# Mutations in a minibinder against a DUF2493 protein

The target is a DUF2493 domain-containing protein from Klosneuvirinae.

Target sequence: MVNEKHVGIVGYRDYHNYNEFCKIIKEWILKNGNIDMIISGGCKGTDTLAEKYAKENNIPIKLFLPDWDKYGDSAGPIRNKEIVNSSTHLIALPSKKSKGTYTTIQMAKKKKIPIMEKCID

Starting binder sequence: MKKVDIFLGIDSDGSVILVIYYGNLKMIINLETKKAKPNPLDEDVKISKEEKKYFKKISKELYEKFKDYYEKFKSLNKEEKKKIIKETQAKL

Predicted complex (target, then binder):
């Protein structure tokens, strides 16, 4: 059985540079091999770029959407923990302004999954 | 006019879903349970009455369009679902 790479992609919610995003993902692939599934939080910015990339490159995508009705203000952090728990690898694209992405990076460090971290500003 | 974008994905429970973007709204239609839920794009984004009405209408139309895939997905394992999603997505 081949070990699949289920790559969580998290980052700044106002990051919209798709061309730069694609270069970062291609760099990851050169170092780590092909992506078997992209895991996204379903929000704007980086999450949308990841979903667009998955669609354009025919990579399966798995979504962990926040359950605002059930968890209110805690829905984001709960969803981010689920992303880390489902990921074999993490690509994190924080801004200097990010808070949630940094928290997710810390969760991944505690779980000891490989992380590529690249600040986009 | 707001843009509409549609793709196939997998929900956290492993179900196959349609994802539809419309303005500040992400609509999820679960092709295995028939449930549809409007979601905001971010925690601070509000979904308008117009956006909710639009997604309720379109979810019925898209579900009818994809119901044959619904029967396929009910019996598939994870690897089979991923293959069918890739094949179908290339046609969307």
């Amino acid at each position: 059985m081949v070990n699949e790479k289920h790559v969580g992609i998290v980052g700044y919610r106002d990051y919209h540079n798709y061309n730069e995003f694609c270069k970062i993902i291609k760099e990851w692939i050169l170092k780590n091999g092909n992506i078997d599934m992209i895991i996204s939080g379903g929000c704007k910015g980086t999450d949308t770029l990841a979903e667009k990339y998955a669609k354009e490159n025919n990579i399966p995508i798995k979504l962990f959407l926040p359950d605002w009705d059930k968890y209110g203000d805690s829905a984001g952090p709960i969803r981010n923990k689920e992303i880390v728990n489902s990921s074999t690898h993490l690509i994190a694209l924080p801004s200097k302004k990010s808070k949630g992405t940094y928290t997710t990076i810390q969760m991944a460090k505690k779980k000891k999954i490989p992380i590529m971290e690249k600040c986009i500003d | 006019m707001k843009k509409v974008d549609i793709f196939l994905g997998i929900d956290s429970d492993g179900s196959v879903i349609l994802v539809i973007y419309y303005g500040n709204l992400k609509m999820i239609i679960n092709l295995e349970t028939k449930k549809a839920k409007p979601n905001p794009l971010d925690e601070d984004v509000k979904i308008s009455k117009e956006e909710k009405k639009y997604f309720k209408k379109i979810s019925k139309e898209l579900y009818e369009k994809f119901k044959d895939y619904y029967e396929k997905f009910k019996s598939l394992n994870k690897e089979e679902k991923k293959k069918i999603i890739k094949e179908t997505q290339a046609k969307l």

All structures and binding effects described here are computed, not measured.

(1) The binder with Y21I is a stronger predicted hit than the starting design. On binder strand 2, a tyrosine hydrogen-bonded to target E51 gives way to an isoleucine that only grazes it. The benefit may be indirect, since binder D42, E43 and D44 gain polar contacts at target R13 and K44. This variant becomes the working design.

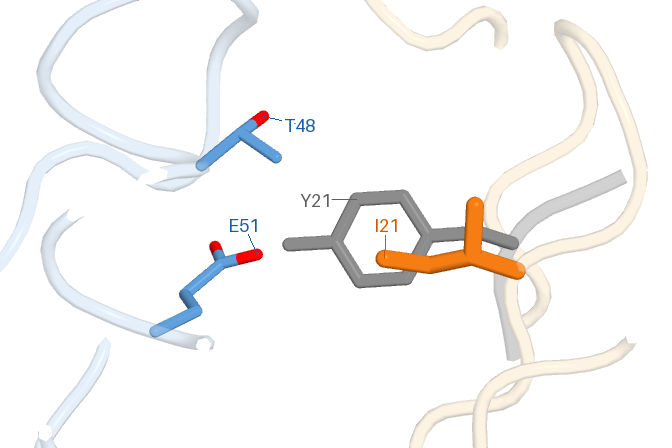
Y21I near target T48 and E51, with the old side chain gray, the new one orange and target residues blue. In every panel, a dashed line is a polar contact in that particular model; the text counts only contacts that most of the models share.

(2) The model suggests that I10L leaves affinity far lower than before. Either residue on strand 1 pairs with the backbone of target I61 and L63 and rests against target K62. Local contacts therefore do not explain the drop, although binder D42 and E43 lose their salt bridges to target R13. I10 stays.

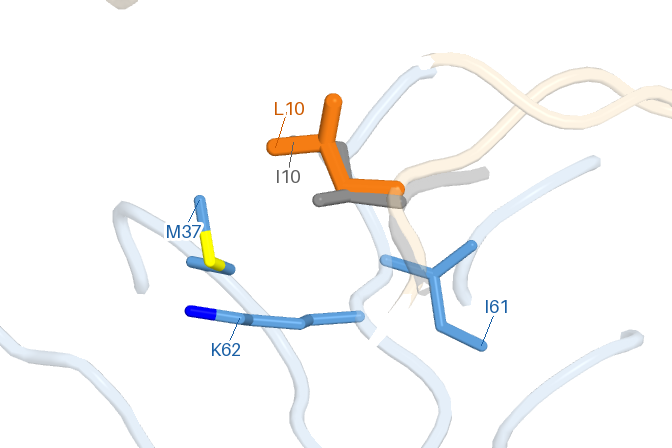
I10L with target M37, I61 and K62.

(3) Introduced together, F7L, K37I and L41I are a setback for predicted binding. On strand 1, leucine loses phenylalanine's contact with target L63, plausibly through shorter reach. Binder I37 only brushes target L65, and loop residue 41 loosens against target K44. None is kept.

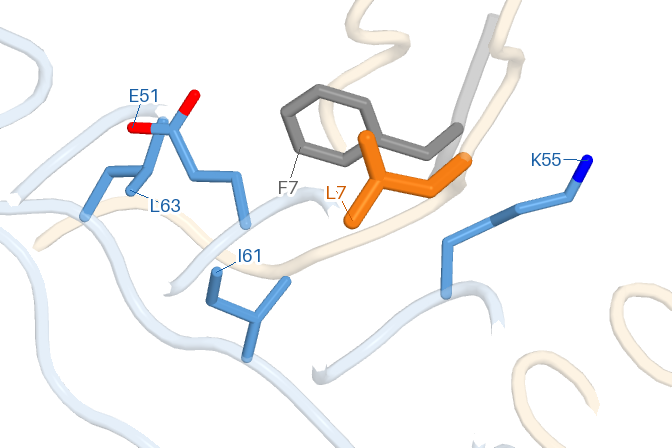
F7L with target E51, K55, I61 and L63.

(4) For S12A with K26R, the computed verdict is a gain. Loop residue 12 keeps its backbone hydrogen bond to target L63 and its contact with target F64, neither requiring a hydroxyl. On strand 3, arginine retains the hydrogen bond to target G42 and adds packing there, but lacks lysine's salt bridge to target E51. Either mutation may be responsible, and both join the working design.

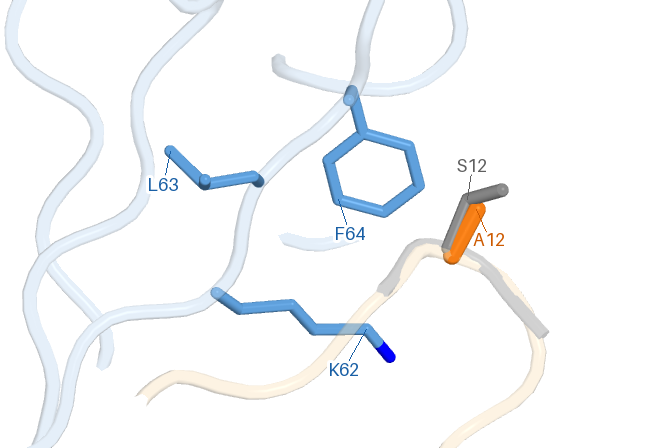
S12A with target K62, L63 and F64.

(5) The binder with E43R is a weaker predicted hit than the working design. This loop residue still lies against target W68 and adds a salt bridge to target D73, while binder N39 loses contact with target L65. The contacts give no clear reason for the decline. E43 stays.

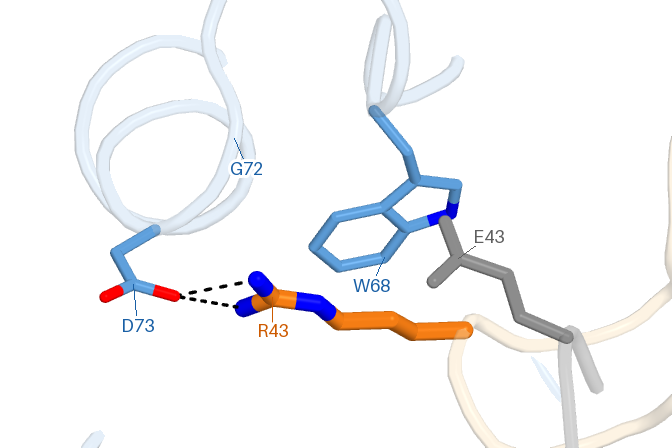
E43R with target W68, G72 and D73.

(6) With I10L and V19L, modelled affinity is much lower than before. Residue 10 keeps its contacts, and the larger L19 on strand 2 settles against target L63. Binder F7 loses that same partner, which may reflect crowding, and binder E43 leaves target W68. Both mutations are discarded.

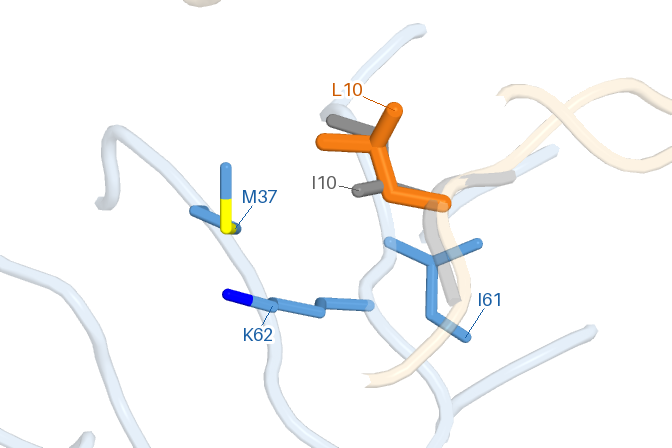
I10L beside target M37, I61 and K62.

(7) Introduced into strand 1, G9W is a large setback for predicted binding. The glycine lies just within reach of target I61, whereas the tryptophan variant cannot be placed reliably on the target. There is probably no room for an indole beside the paired strands. G9 stays.

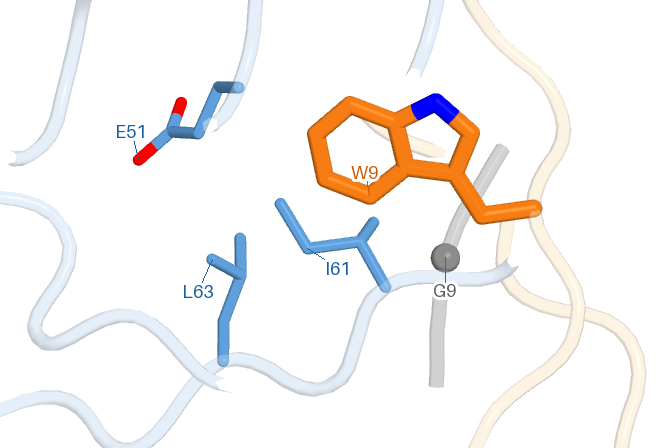
G9W with target E51, I61 and L63.

(8) For I21V with Q89L, the computed verdict is a loss. On helix 2, leucine fits more closely than glutamine against target K55 and N58, but binder K86 loses its backbone hydrogen bond to the latter. The shorter V21 falls out of contact with target E51. The effects cannot be separated, and neither mutation is kept.

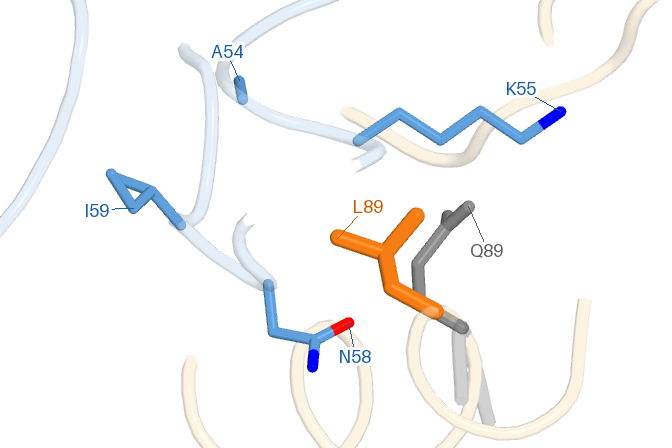
Q89L with target A54, K55, N58 and I59.

(9) The binder with V45E is a weaker predicted hit than the working design. Neither side chain at this loop position holds a target contact. Binder F7 and N39 disengage from target L63 and L65, respectively, suggesting an indirect effect on the fit. V45 stays.

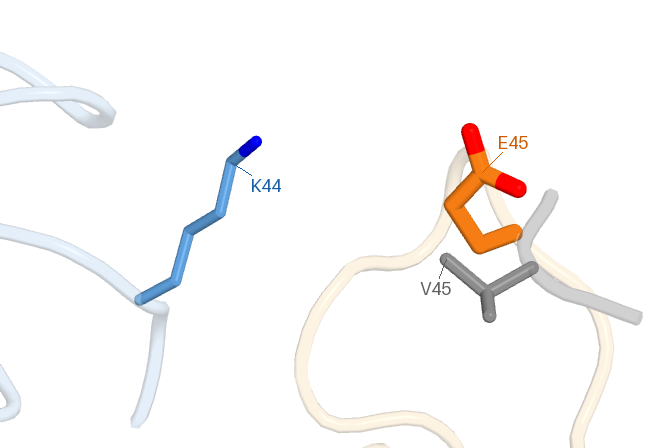
V45E with target K44.

(10) The model suggests that F7N with K82E leaves affinity far lower than before. Asparagine touches target K55 but gives up the ring's packing against target E51, I61 and L63. On helix 2, charge reversal turns a salt bridge with target E4 into a likely repulsion, and contact with target P60 disappears. Both are plausible causes, and both are dropped.

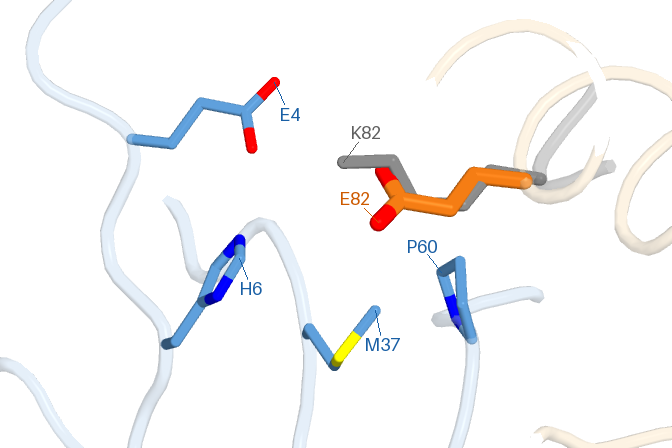
K82E with target E4, H6, M37 and P60.

(11) Introduced together, I10D and N24Y set predicted binding back. Aspartate preserves the strand pairing and the contact with target K62, and loop residue 24 has no stable partner before or after. The cause is unclear, though packing is lost elsewhere at target G42, L65 and W68. The working design is unchanged.

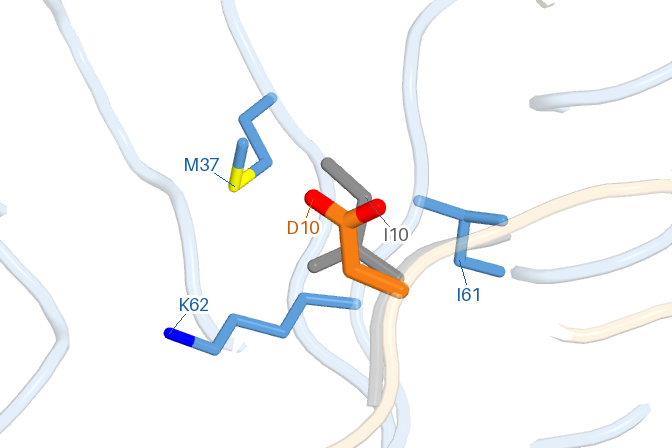
I10D with target M37, I61 and K62.

(12) For I10L, L41I and E43R together, the computed verdict is a gain. Binder L10 now reaches the nonpolar target M37 while keeping its strand pairing. In the loop, residue 41 moves from glancing contacts with target R13 and T48 to rest on target K44, and binder R43 lies against target W68 while pairing with target D73. I10L and E43R each scored worse alone, so the benefit appears to depend on context, and L41I is never isolated. All three enter the working design.

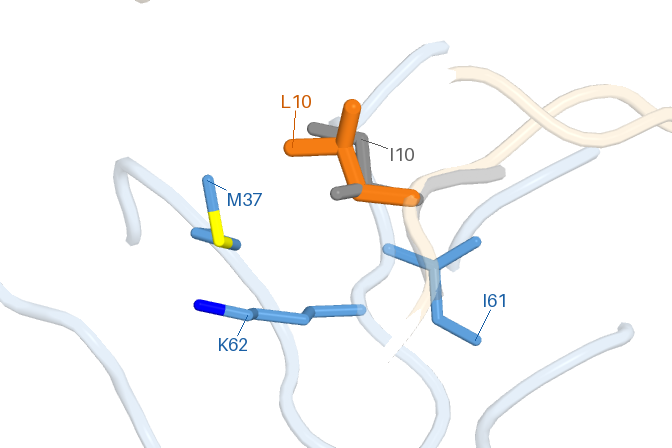
I10L near target M37, I61 and K62.

(13) The binder with D5N and G9A, both on strand 1, is a weaker predicted hit than the working design. Neutral asparagine forfeits the salt bridge to target K55. Alanine's methyl meets target I61 and L63, but packing at target M37 and G42 is lost, so even this small addition may shift the binder. Neither is kept.

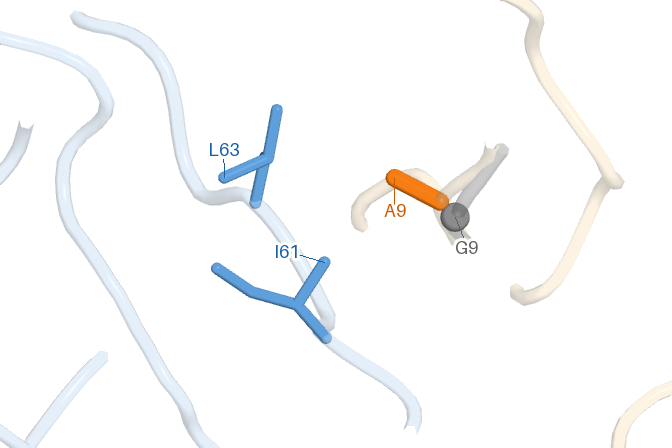
G9A with target I61 and L63.

(14) With V19P, I21V and K82R, modelled affinity is lower than before. Arginine keeps lysine's contacts and adds a hydrogen bond to target H6. Binder P19 gains packing against target L63, but proline lacks a backbone NH and may disturb strand 2, where V21 again loses touch with target E51. All three are dropped.

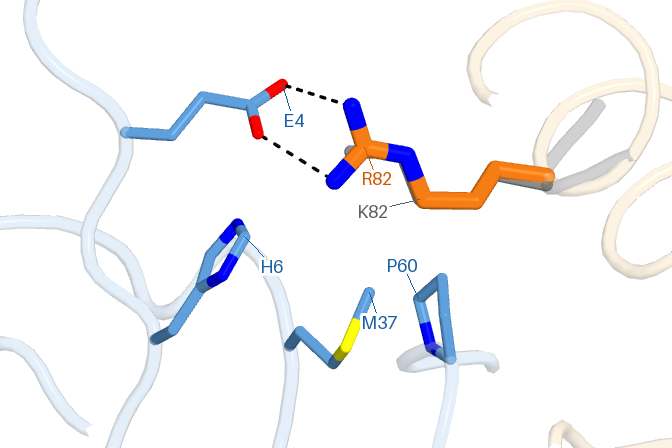
K82R with target E4, H6, M37 and P60.

(15) Introduced together, D5V, I28Y and D42L are a major setback for predicted binding. On strand 3, tyrosine keeps contact with target L65, reaches target L63 and hydrogen-bonds to the backbone of target G42. Replacing the aspartates removes salt bridges to target K55 and K44, which may outweigh those additions. None is carried forward.

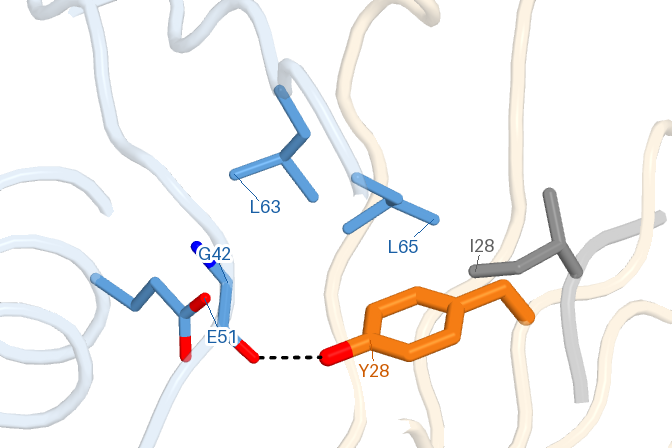
I28Y with target G42, E51, L63 and L65.

(16) For F7L, L8K and R43L, the computed verdict is a large loss. Binder L7 again misses target L63, and residue 8 only skims target I61 in either form. Binder L43 holds neither target W68 nor D73. Losses in both strand and loop may contribute, and the variant is discarded.

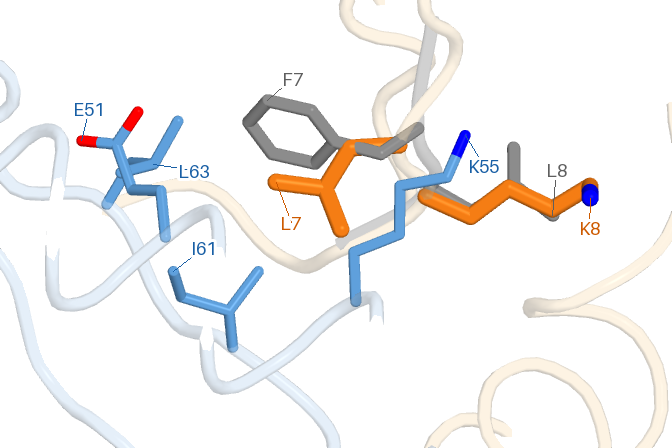
F7L and L8K with target E51, K55, I61 and L63.

(17) The binder with D5N and I47G is predicted to be comparable to the working design. A hydrogen bond replaces residue 5's salt bridge to target K55, and loop residue 47 has no lasting target contact either way. This tolerance points tentatively to G9A as the liability in variant 13. Neither mutation is adopted.

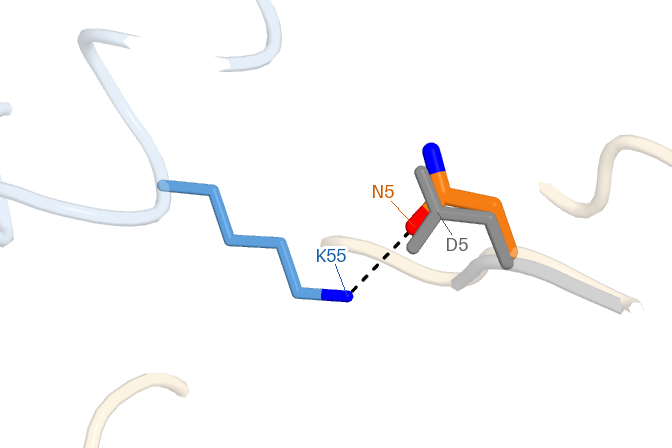
D5N with target K55.

The best design is variant 12, carrying I10L, S12A, Y21I, K26R, L41I and E43R. Its interface is modelled with confidence, and its predicted binding is far better than that of the starting design.

Final binder sequence: MKKVDIFLGLDADGSVILVIIYGNLRMIINLETKKAKPNPIDRDVKISKEEKKYFKKISKELYEKFKDYYEKFKSLNKEEKKKIIKETQAKL

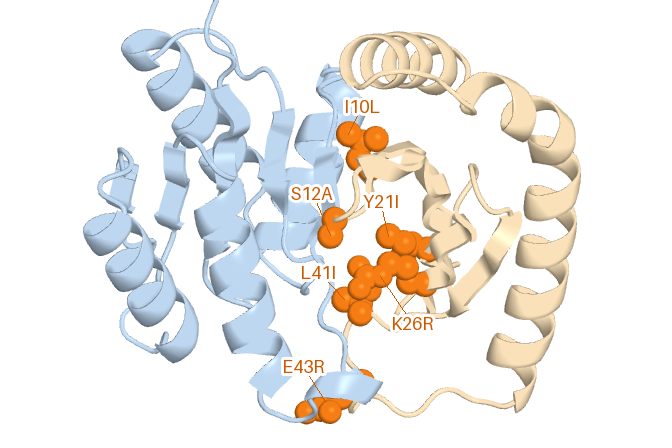
The final complex, with the target pale blue, the binder pale orange and side chains that differ from the start as orange spheres.

The predictions favor a binder that pairs its backbone with the target strand at I61 and L63, through binder positions 10 and 12. Around this pairing they favor phenylalanine at binder position 7, glycine at 9 and nonpolar packing from I28 onto target L65. Isoleucine is preferred to tyrosine at binder position 21. Binder A12 and R26 are supported as a pair, and L10, I41 and R43 only as a set.

At the edges, the favored design matches charges: binder K82 meets target E4, binder R43 meets target D73, and binder D5 and D42 meet target K55 and K44, although a hydrogen bond may suffice at position 5. The predictions argue against bulk at binder position 9 and glutamate at 45. Less directly, from combined mutations, they disfavor smaller side chains at 7, proline in strand 2, an acid at 82 and nonpolar replacements for the salt-bridging residues. An added contact alone does not reliably improve predicted binding.